User: The target is a DUF2087 domain-containing protein from Eubacteriales, possibly just one domain of it.

Target sequence: MKSLNNFLDPEGRLVKFPSKRPLQMEALTYLAKKFSPDREYTEREVNELLLEWHTFKDPATLRRELYDRRFLDRDPYGRSYRLKEDFRRSLGGDGQEL

Starting minibinder: MNAEELRKAILGSDPELLREAYNAYKDIFDEVDLNDAKIMKDLLKNVIDVLYQSGKGSGYGSPEFKLRRAMYKVVDKMSIEELRELLKDIKAAQ

Predicted structure:
């Protein structure tokens, strides 16, 4: 059975977006954890952060997956992004569960 | 859905919403590299997001979510020429 580690290079960057949904969710969870929980990001800043953590140069697709799968929230016009509240709480606000 | 149906849907959408989408991305519309398919596709998907978003980031599985994902698939298959023409027509409609 493949694990997310098979999709990471030695520097921890995603080398391919997985085709199977459970691994896709693992990859998106991994990427979402790179965002600061109390910060808002412009679209450009989201893309730049994602470019640090993947190698296939498609941050726009990953950005859309992150907000479609409820890891990121954004304003109606895409001006700012932030970690979605319930995911943000799972990382640090409660101090317990994912 | 095909590229002609997508073009008709976008250009025939609520003119106020289309103007809002254009204004939100005006700097990119003014600087679009007509040879960069990735930039053109991202811009067009951003327009689709404004036109078909159901407010608070729309729920997974909603009709708007499903429609947007179907439209993204059409955008991904569009030629550079088709992308250029549509983006220019969106800009010209303003």

How does this design sit?

Advisor: Binder helix 3 sets Asp42, Asn46 and Asp49 against a basic patch, the target's Arg63, Arg64 and Arg74. On helix 4, Arg68 and Arg69 meet an acidic patch, target Glu65 and Asp68. The binder's Ala24, Tyr25 and Val50 gather around target Tyr77.

All structures and binding outcomes here are predictions, with no measurements behind them. Residues are the binder's unless I mark them as the target's. Each step is compared with the working design, the best so far.

User: Glu20 grazes target Tyr77, Tyr25 hydrogen-bonds to target Glu43 and Tyr77, and Arg68 and Arg69 pair with the acidic patch. Is it bad news to put aspartate, glutamine, lysine and valine in their respective places?

Advisor: Yes, predicted binding suffers, and the swaps are dropped. No reliable pose emerges. Valine cannot keep Arg69's salt bridges, a plausible cost, though any of the swaps could contribute.

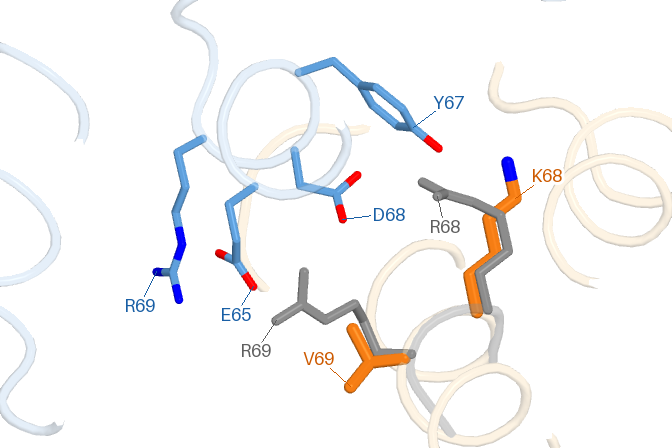
Lysine and valine in place of Arg68 and Arg69, overlaid on the earlier pose, with old side chains gray, new ones orange and target Glu65, Tyr67, Asp68 and Arg69 blue. These views use one predicted model apiece and draw its polar contacts as dashes; the discussion ignores those that don't recur across predictions.

User: Gln53 brushes target Arg74, Asp75 and Pro76, and Gly59 brushes target Arg70. Say we put methionine in place of Gln53 and aspartate in place of Gly59. Gain, loss or no real change?

Advisor: A predicted gain, so both join the working design. Met53 rests against target Tyr67 and Arg74, Asp49 stops packing against that arginine, and Asp59 has no lasting partner. Either the new packing or added negative charge near target arginines may help.

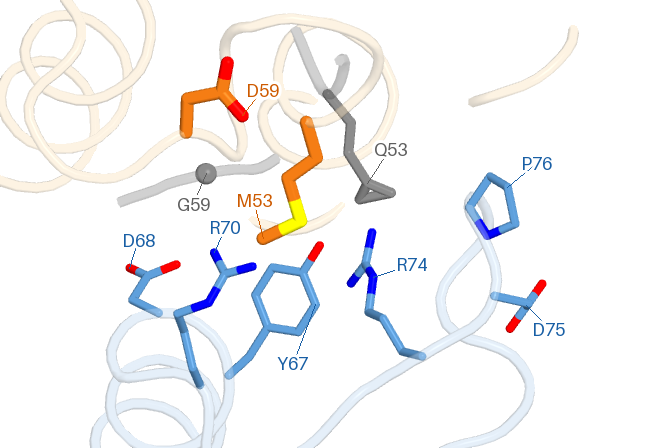
Methionine and aspartate in place of Gln53 and Gly59, with target Tyr67, Arg70 and Arg74.

User: Tyr25 bonds to target Tyr77's backbone, Ser58 skims target Tyr67 and Arg70, and Phe65 and Arg68 contact target Asp68. Which way does binding move with histidine at 25, lysine at 58 and leucines at 65 and 68?

Advisor: Sharply downward in the prediction, so none stays. The pose is uncertain, but leucine cannot replace Arg68's salt bridge, which may be part of the cost.

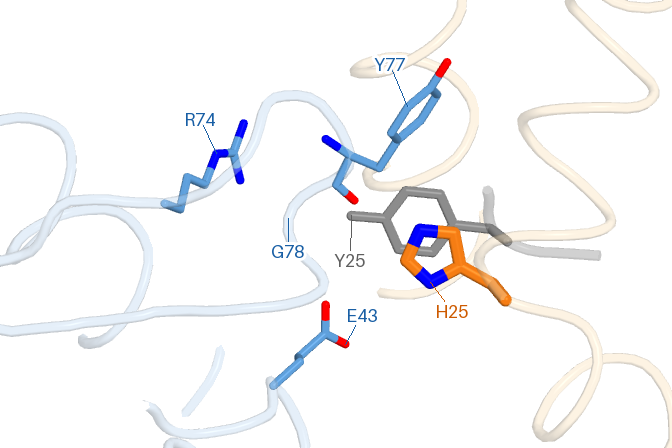
Histidine in place of Tyr25, with target Glu43 and Tyr77.

User: What is the net effect of aspartate in place of Asn35, which has no stable contact, plus valine in place of the lightly touching Ser58?

Advisor: A net loss in modelled binding, and the pair is discarded. Asp35 finds no partner and Val58 only grazes target Asp68 and Arg70, so the contacts leave this unexplained.

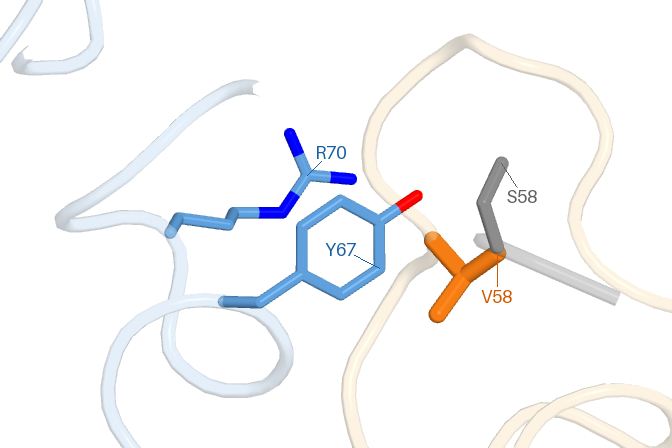
Valine in place of Ser58, with target Tyr67 and Arg70.

User: Ser54 has no regular target partner. If I introduce alanine there, does binding go down?

Advisor: No, it is predicted to hold about steady, and serine stays. Ala54 makes no lasting contact either, which may be why, although Ser58 gains a backbone hydrogen bond to target Arg70.

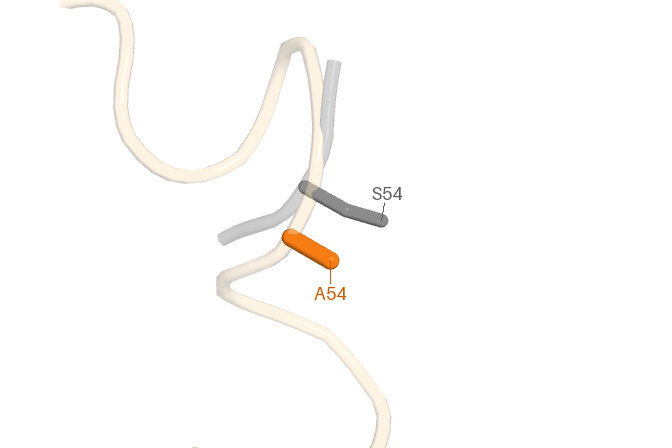
Alanine in place of Ser54, with no target residue nearby.

User: Characterise the effect of glutamate in place of Asp27 with aspartate in place of Asn35. Neither original residue engages the target.

Advisor: Unfavourable: computed binding suffers, and neither is kept. The replacements also lack stable contacts. Asp35 has now appeared in two losses, but never alone, so the cause is unclear.

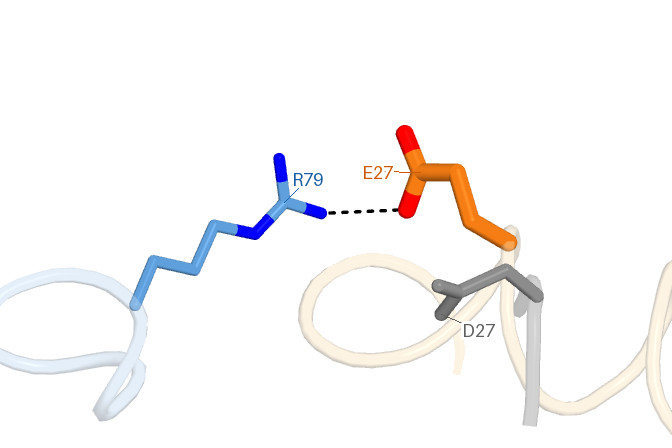
Glutamate in place of Asp27, with target Arg79.

User: Ser58 still skims target Tyr67 and Arg70, while Leu87 is off the interface. Frankly, is valine in place of Ser58 with isoleucine in place of Leu87 bad news?

Advisor: Yes, predicted binding suffers badly, and both are set aside. There is no dependable pose to inspect. Isoleucine branches near the backbone and might disturb helix 5, but that is conjecture.

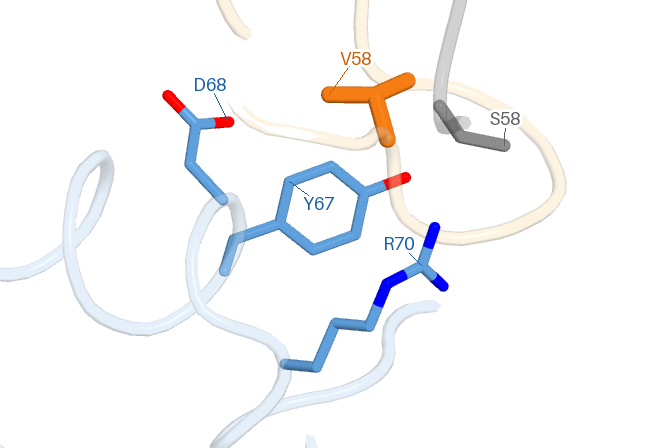
Valine in place of Ser58, with target Tyr67, Asp68 and Arg70.

User: Say we put alanines in place of Leu17 and Ser54, neither in steady contact with the target. Gain, loss or no real change?

Advisor: No real change is predicted, so the working design stands. Neither alanine engages the target. Asn46 loses its hydrogen bond to target Arg63, apparently at little cost.

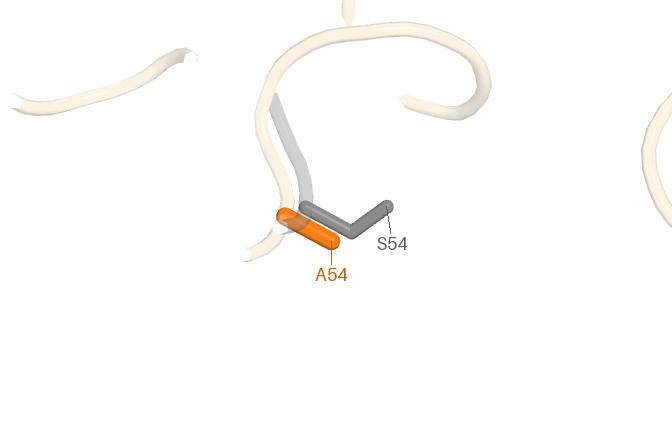
Alanine in place of Ser54, with no target residue in range.

User: Met53 leans on target Tyr67 and Arg74, Arg69 bridges the acidic patch, and Glu31 and Ala93 lack partners. What is the net effect of alanine at 53, asparagine at 31 and lysines at 69 and 93?

Advisor: A predicted net loss, so none carries forward. Lys69 keeps the salt bridges, while Ala53, Asn31 and Lys93 hold nothing on the target. Losing methionine's packing without a substitute is a reasonable suspect.

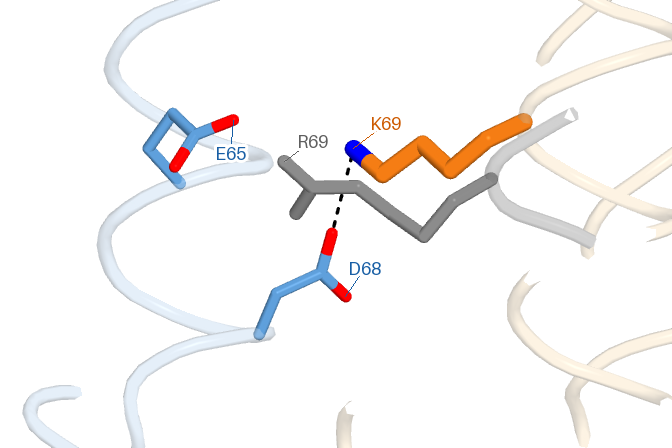
Lysine in place of Arg69, with target Glu65 and Asp68.

User: Tyr25 bonds to target Tyr77's backbone, and Asp42 pairs with target Arg63 and Arg64. If I introduce lysine in place of Tyr25 and serine in place of Asp42, does binding go down?

Advisor: Yes, it is expected to drop, and the originals stay. The binder cannot be placed reliably. Serine lacks the charge that complements those arginines, though losing the tyrosine may matter too.

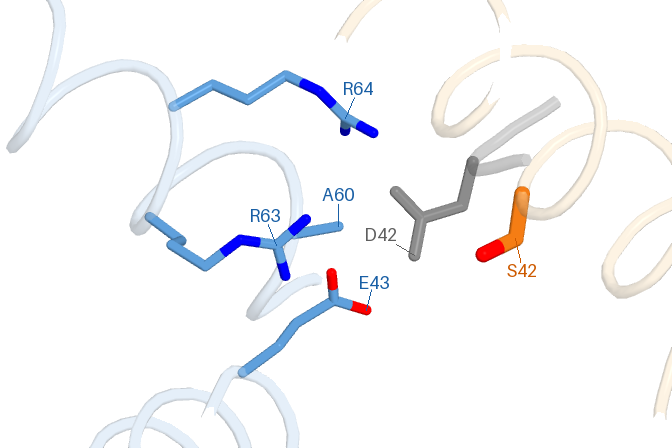
Serine in place of Asp42, with target Glu43, Ala60, Arg63 and Arg64.

User: Ala24 and Val50 both press against target Tyr77. In what direction, if any, do arginines in their places move binding?

Advisor: Steeply downward in the model, so both are rejected. No trustworthy pose remains. Long, positive side chains probably crowd the tyrosine and may repel nearby target arginines.

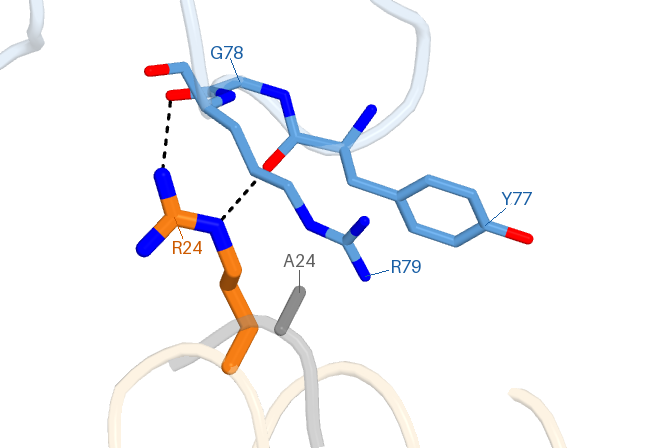
Arginine in place of Ala24, with target Tyr77, Gly78 and Arg79.

User: What is the net effect of valine alone in place of Ser58, which brushes target Tyr67 and Arg70?

Advisor: A net gain in predicted binding, and Val58 is kept. It packs against target Tyr67 and Asp68 and makes a backbone hydrogen bond to target Arg70. Tyr60 trades its bond to target Arg21 for one to target Asp68's backbone, and leans on target Arg70. Valine seems able to seat this loop more snugly, so its earlier losses probably reflect the accompanying swaps.

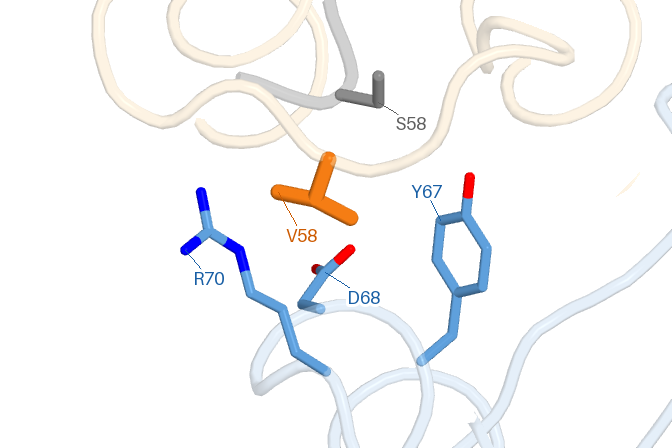
Valine in place of Ser58, beside target Tyr67, Asp68 and Arg70.

User: Characterise glutamate in place of Asp27 with serine in place of Lys56, both positions lacking lasting target contacts.

Advisor: Neutral: computed binding is essentially unaltered, and neither is adopted. Tyr60 adds packing against target Asp68, but the new residues stay unengaged, which fits the outcome.

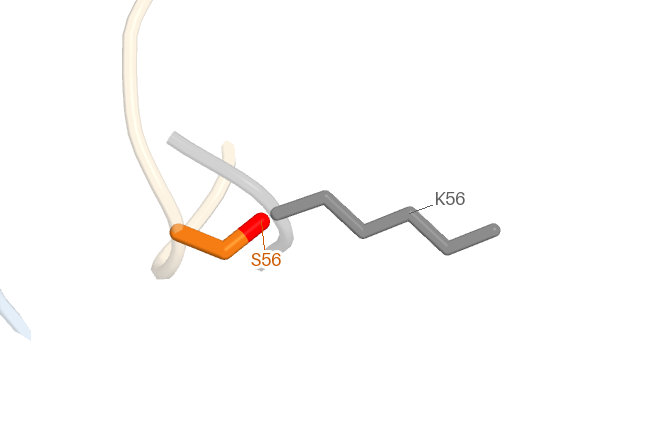
Serine in place of Lys56, with no target residue nearby.

User: Met53 rests on target Tyr67 and Arg74, Ser54 now grazes that tyrosine, and Asn35 and Ile48 have no target partners. Is it bad news to have glycine at 53, alanines at 48 and 54, and aspartate at 35?

Advisor: No, good news: predicted binding rises, and all four enter the working design. Gly53 gives up methionine's contacts, but Ala54 packs against target Tyr67 and forms a backbone hydrogen bond to it. Ala54 is neutral in earlier steps, so perhaps flexible glycine or Val58 now lets it reach. No swap can take sole credit.

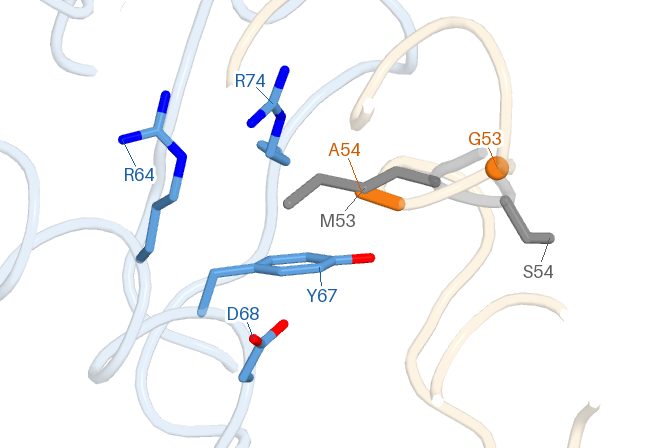
Glycine and alanine in place of Met53 and Ser54, with target Tyr67 and Arg74.

User: Val50 sits against target Tyr77, and Asp59 skims target Arg70. Say we put leucine in place of Val50 and arginine in place of Asp59. Gain, loss or no real change?

Advisor: A large predicted loss, so neither stays. Leu50 merely grazes target Pro76, and Arg59 skims target Arg70. Glu20 and Tyr25 lose their hydrogen bonds to target Tyr77, and Asp42 leaves target Ala60. The larger leucine may pry this region apart, while arginine may add repulsion.

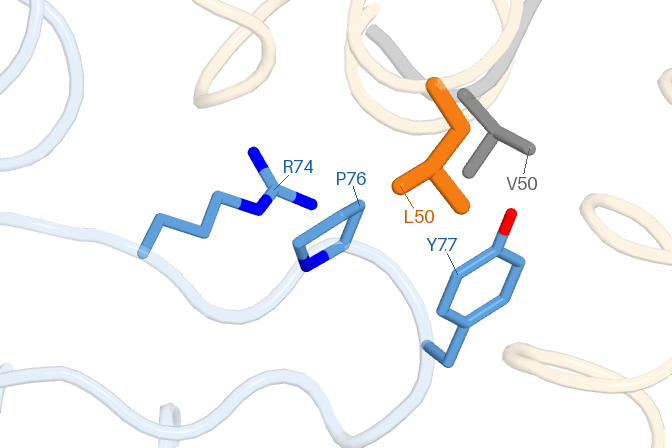
Leucine in place of Val50, with target Arg74, Pro76 and Tyr77.

User: Lys38 hydrogen-bonds to target Lys57's backbone, and Ile28 has no steady partner. Which way does binding move with alanine in place of Lys38 and serine in place of Ile28?

Advisor: Upward in the prediction, and both are kept. Neither new residue engages the target, Glu20 stops packing against target Tyr77, and Tyr25 loses a bond to target Glu43. The contacts don't explain the gain, though removing positive charge near a target lysine could help.

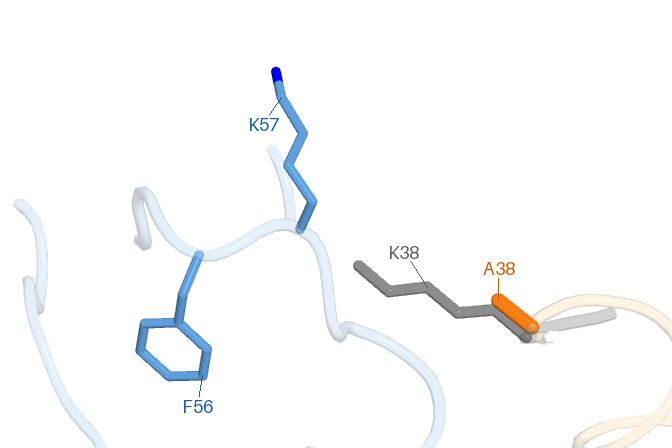
Alanine in place of Lys38, with target Phe56 and Lys57.

User: Glu20 bonds to target Tyr77, Ala54 holds target Tyr67, Lys56 brushes it, and Phe65 lies against target Asp68. What is the net effect of glutamine, isoleucine, serine and histidine in their respective places?

Advisor: A large net loss in computed binding, and all are dropped. Gln20 and Ile54 keep their tyrosine contacts, but Ser56 and His65 touch the target only lightly. Despite new contacts from Asp49, Tyr60 and Tyr72, Gly57 loses its backbone bond to target Tyr67 and Val58 loses its packing. Isoleucine's bulk may displace the loop, and Phe65 may be missed.

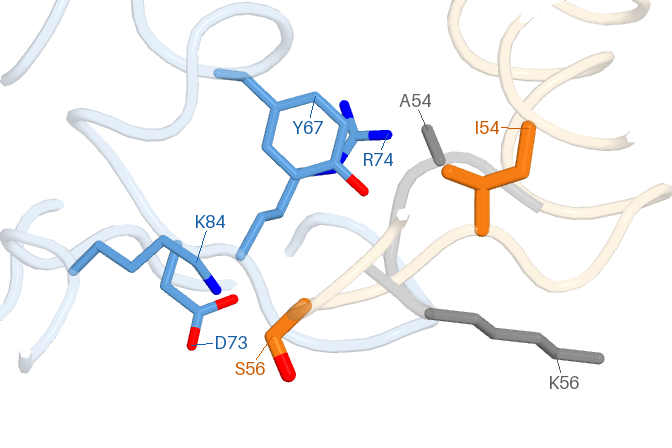
Isoleucine and serine in place of Ala54 and Lys56, with target Tyr67, Asp73 and Arg74.

User: Ala9 and Met40 make no stable target contact. If I introduce glutamate in place of Ala9 and leucine in place of Met40, does binding go down?

Advisor: No, it is predicted to stay roughly level, probably because both replacements remain off the interface. The working design is unchanged.

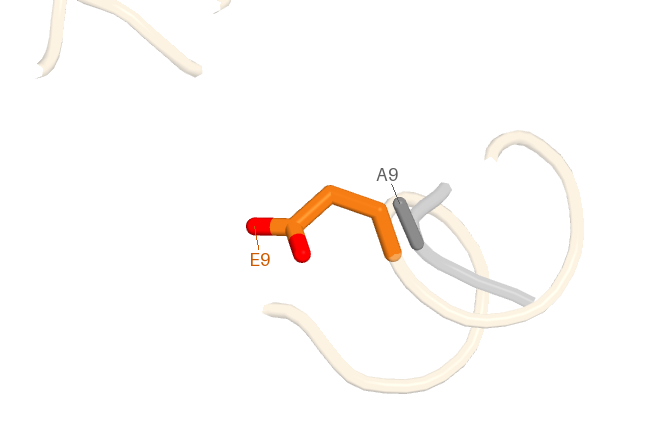
Glutamate in place of Ala9, with no target residue in range.

User: Which design comes out best overall?

Advisor: The one carrying Ser28, Asp35, Ala38, Ala48, Gly53, Ala54, Val58 and Asp59. It is predicted to bind far better than the start, with a confidently modelled interface.

Final sequence: MNAEELRKAILGSDPELLREAYNAYKDSFDEVDLDDAAIMKDLLKNVADVLYGAGKGVDYGSPEFKLRRAMYKVVDKMSIEELRELLKDIKAAQ

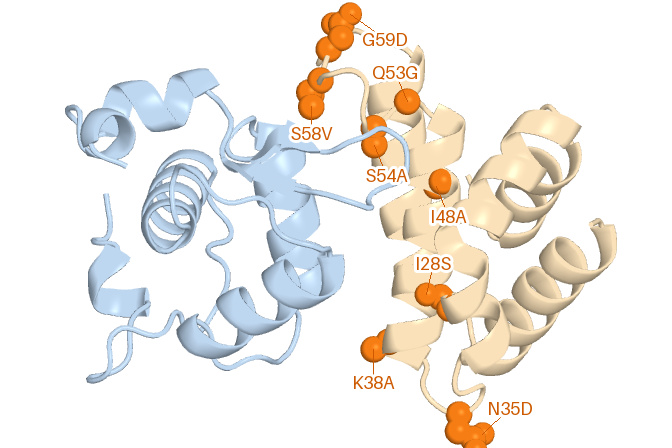
The final complex, with the target pale blue, the binder pale orange and side chains that differ from the start as orange spheres.

User: What does this target want from a binder?

Advisor: The predictions favor matching both charged patches: acidic Asp42 and Asp49 with polar Asn46 against the target's arginines, and positive side chains at 68 and 69 against its acidic patch. Phe65 adds packing against target Asp68, as Lys45 and Tyr72 do against target Arg64.

Around target Tyr77, they favor small, nonpolar Ala24 and Val50, with hydrogen bonds from Glu20 and Tyr25. Along target Tyr67, Asp68 and Arg70, they favor a close-fitting loop of compact Ala54, Gly57 and Val58 beside aromatic Tyr60. Only Val58's benefit is isolated by a single swap.

The combined swaps suggest avoiding extra bulk at 24, 50 and 54, replacing Tyr25 or Phe65, and removing the charges at 42, 68 and 69.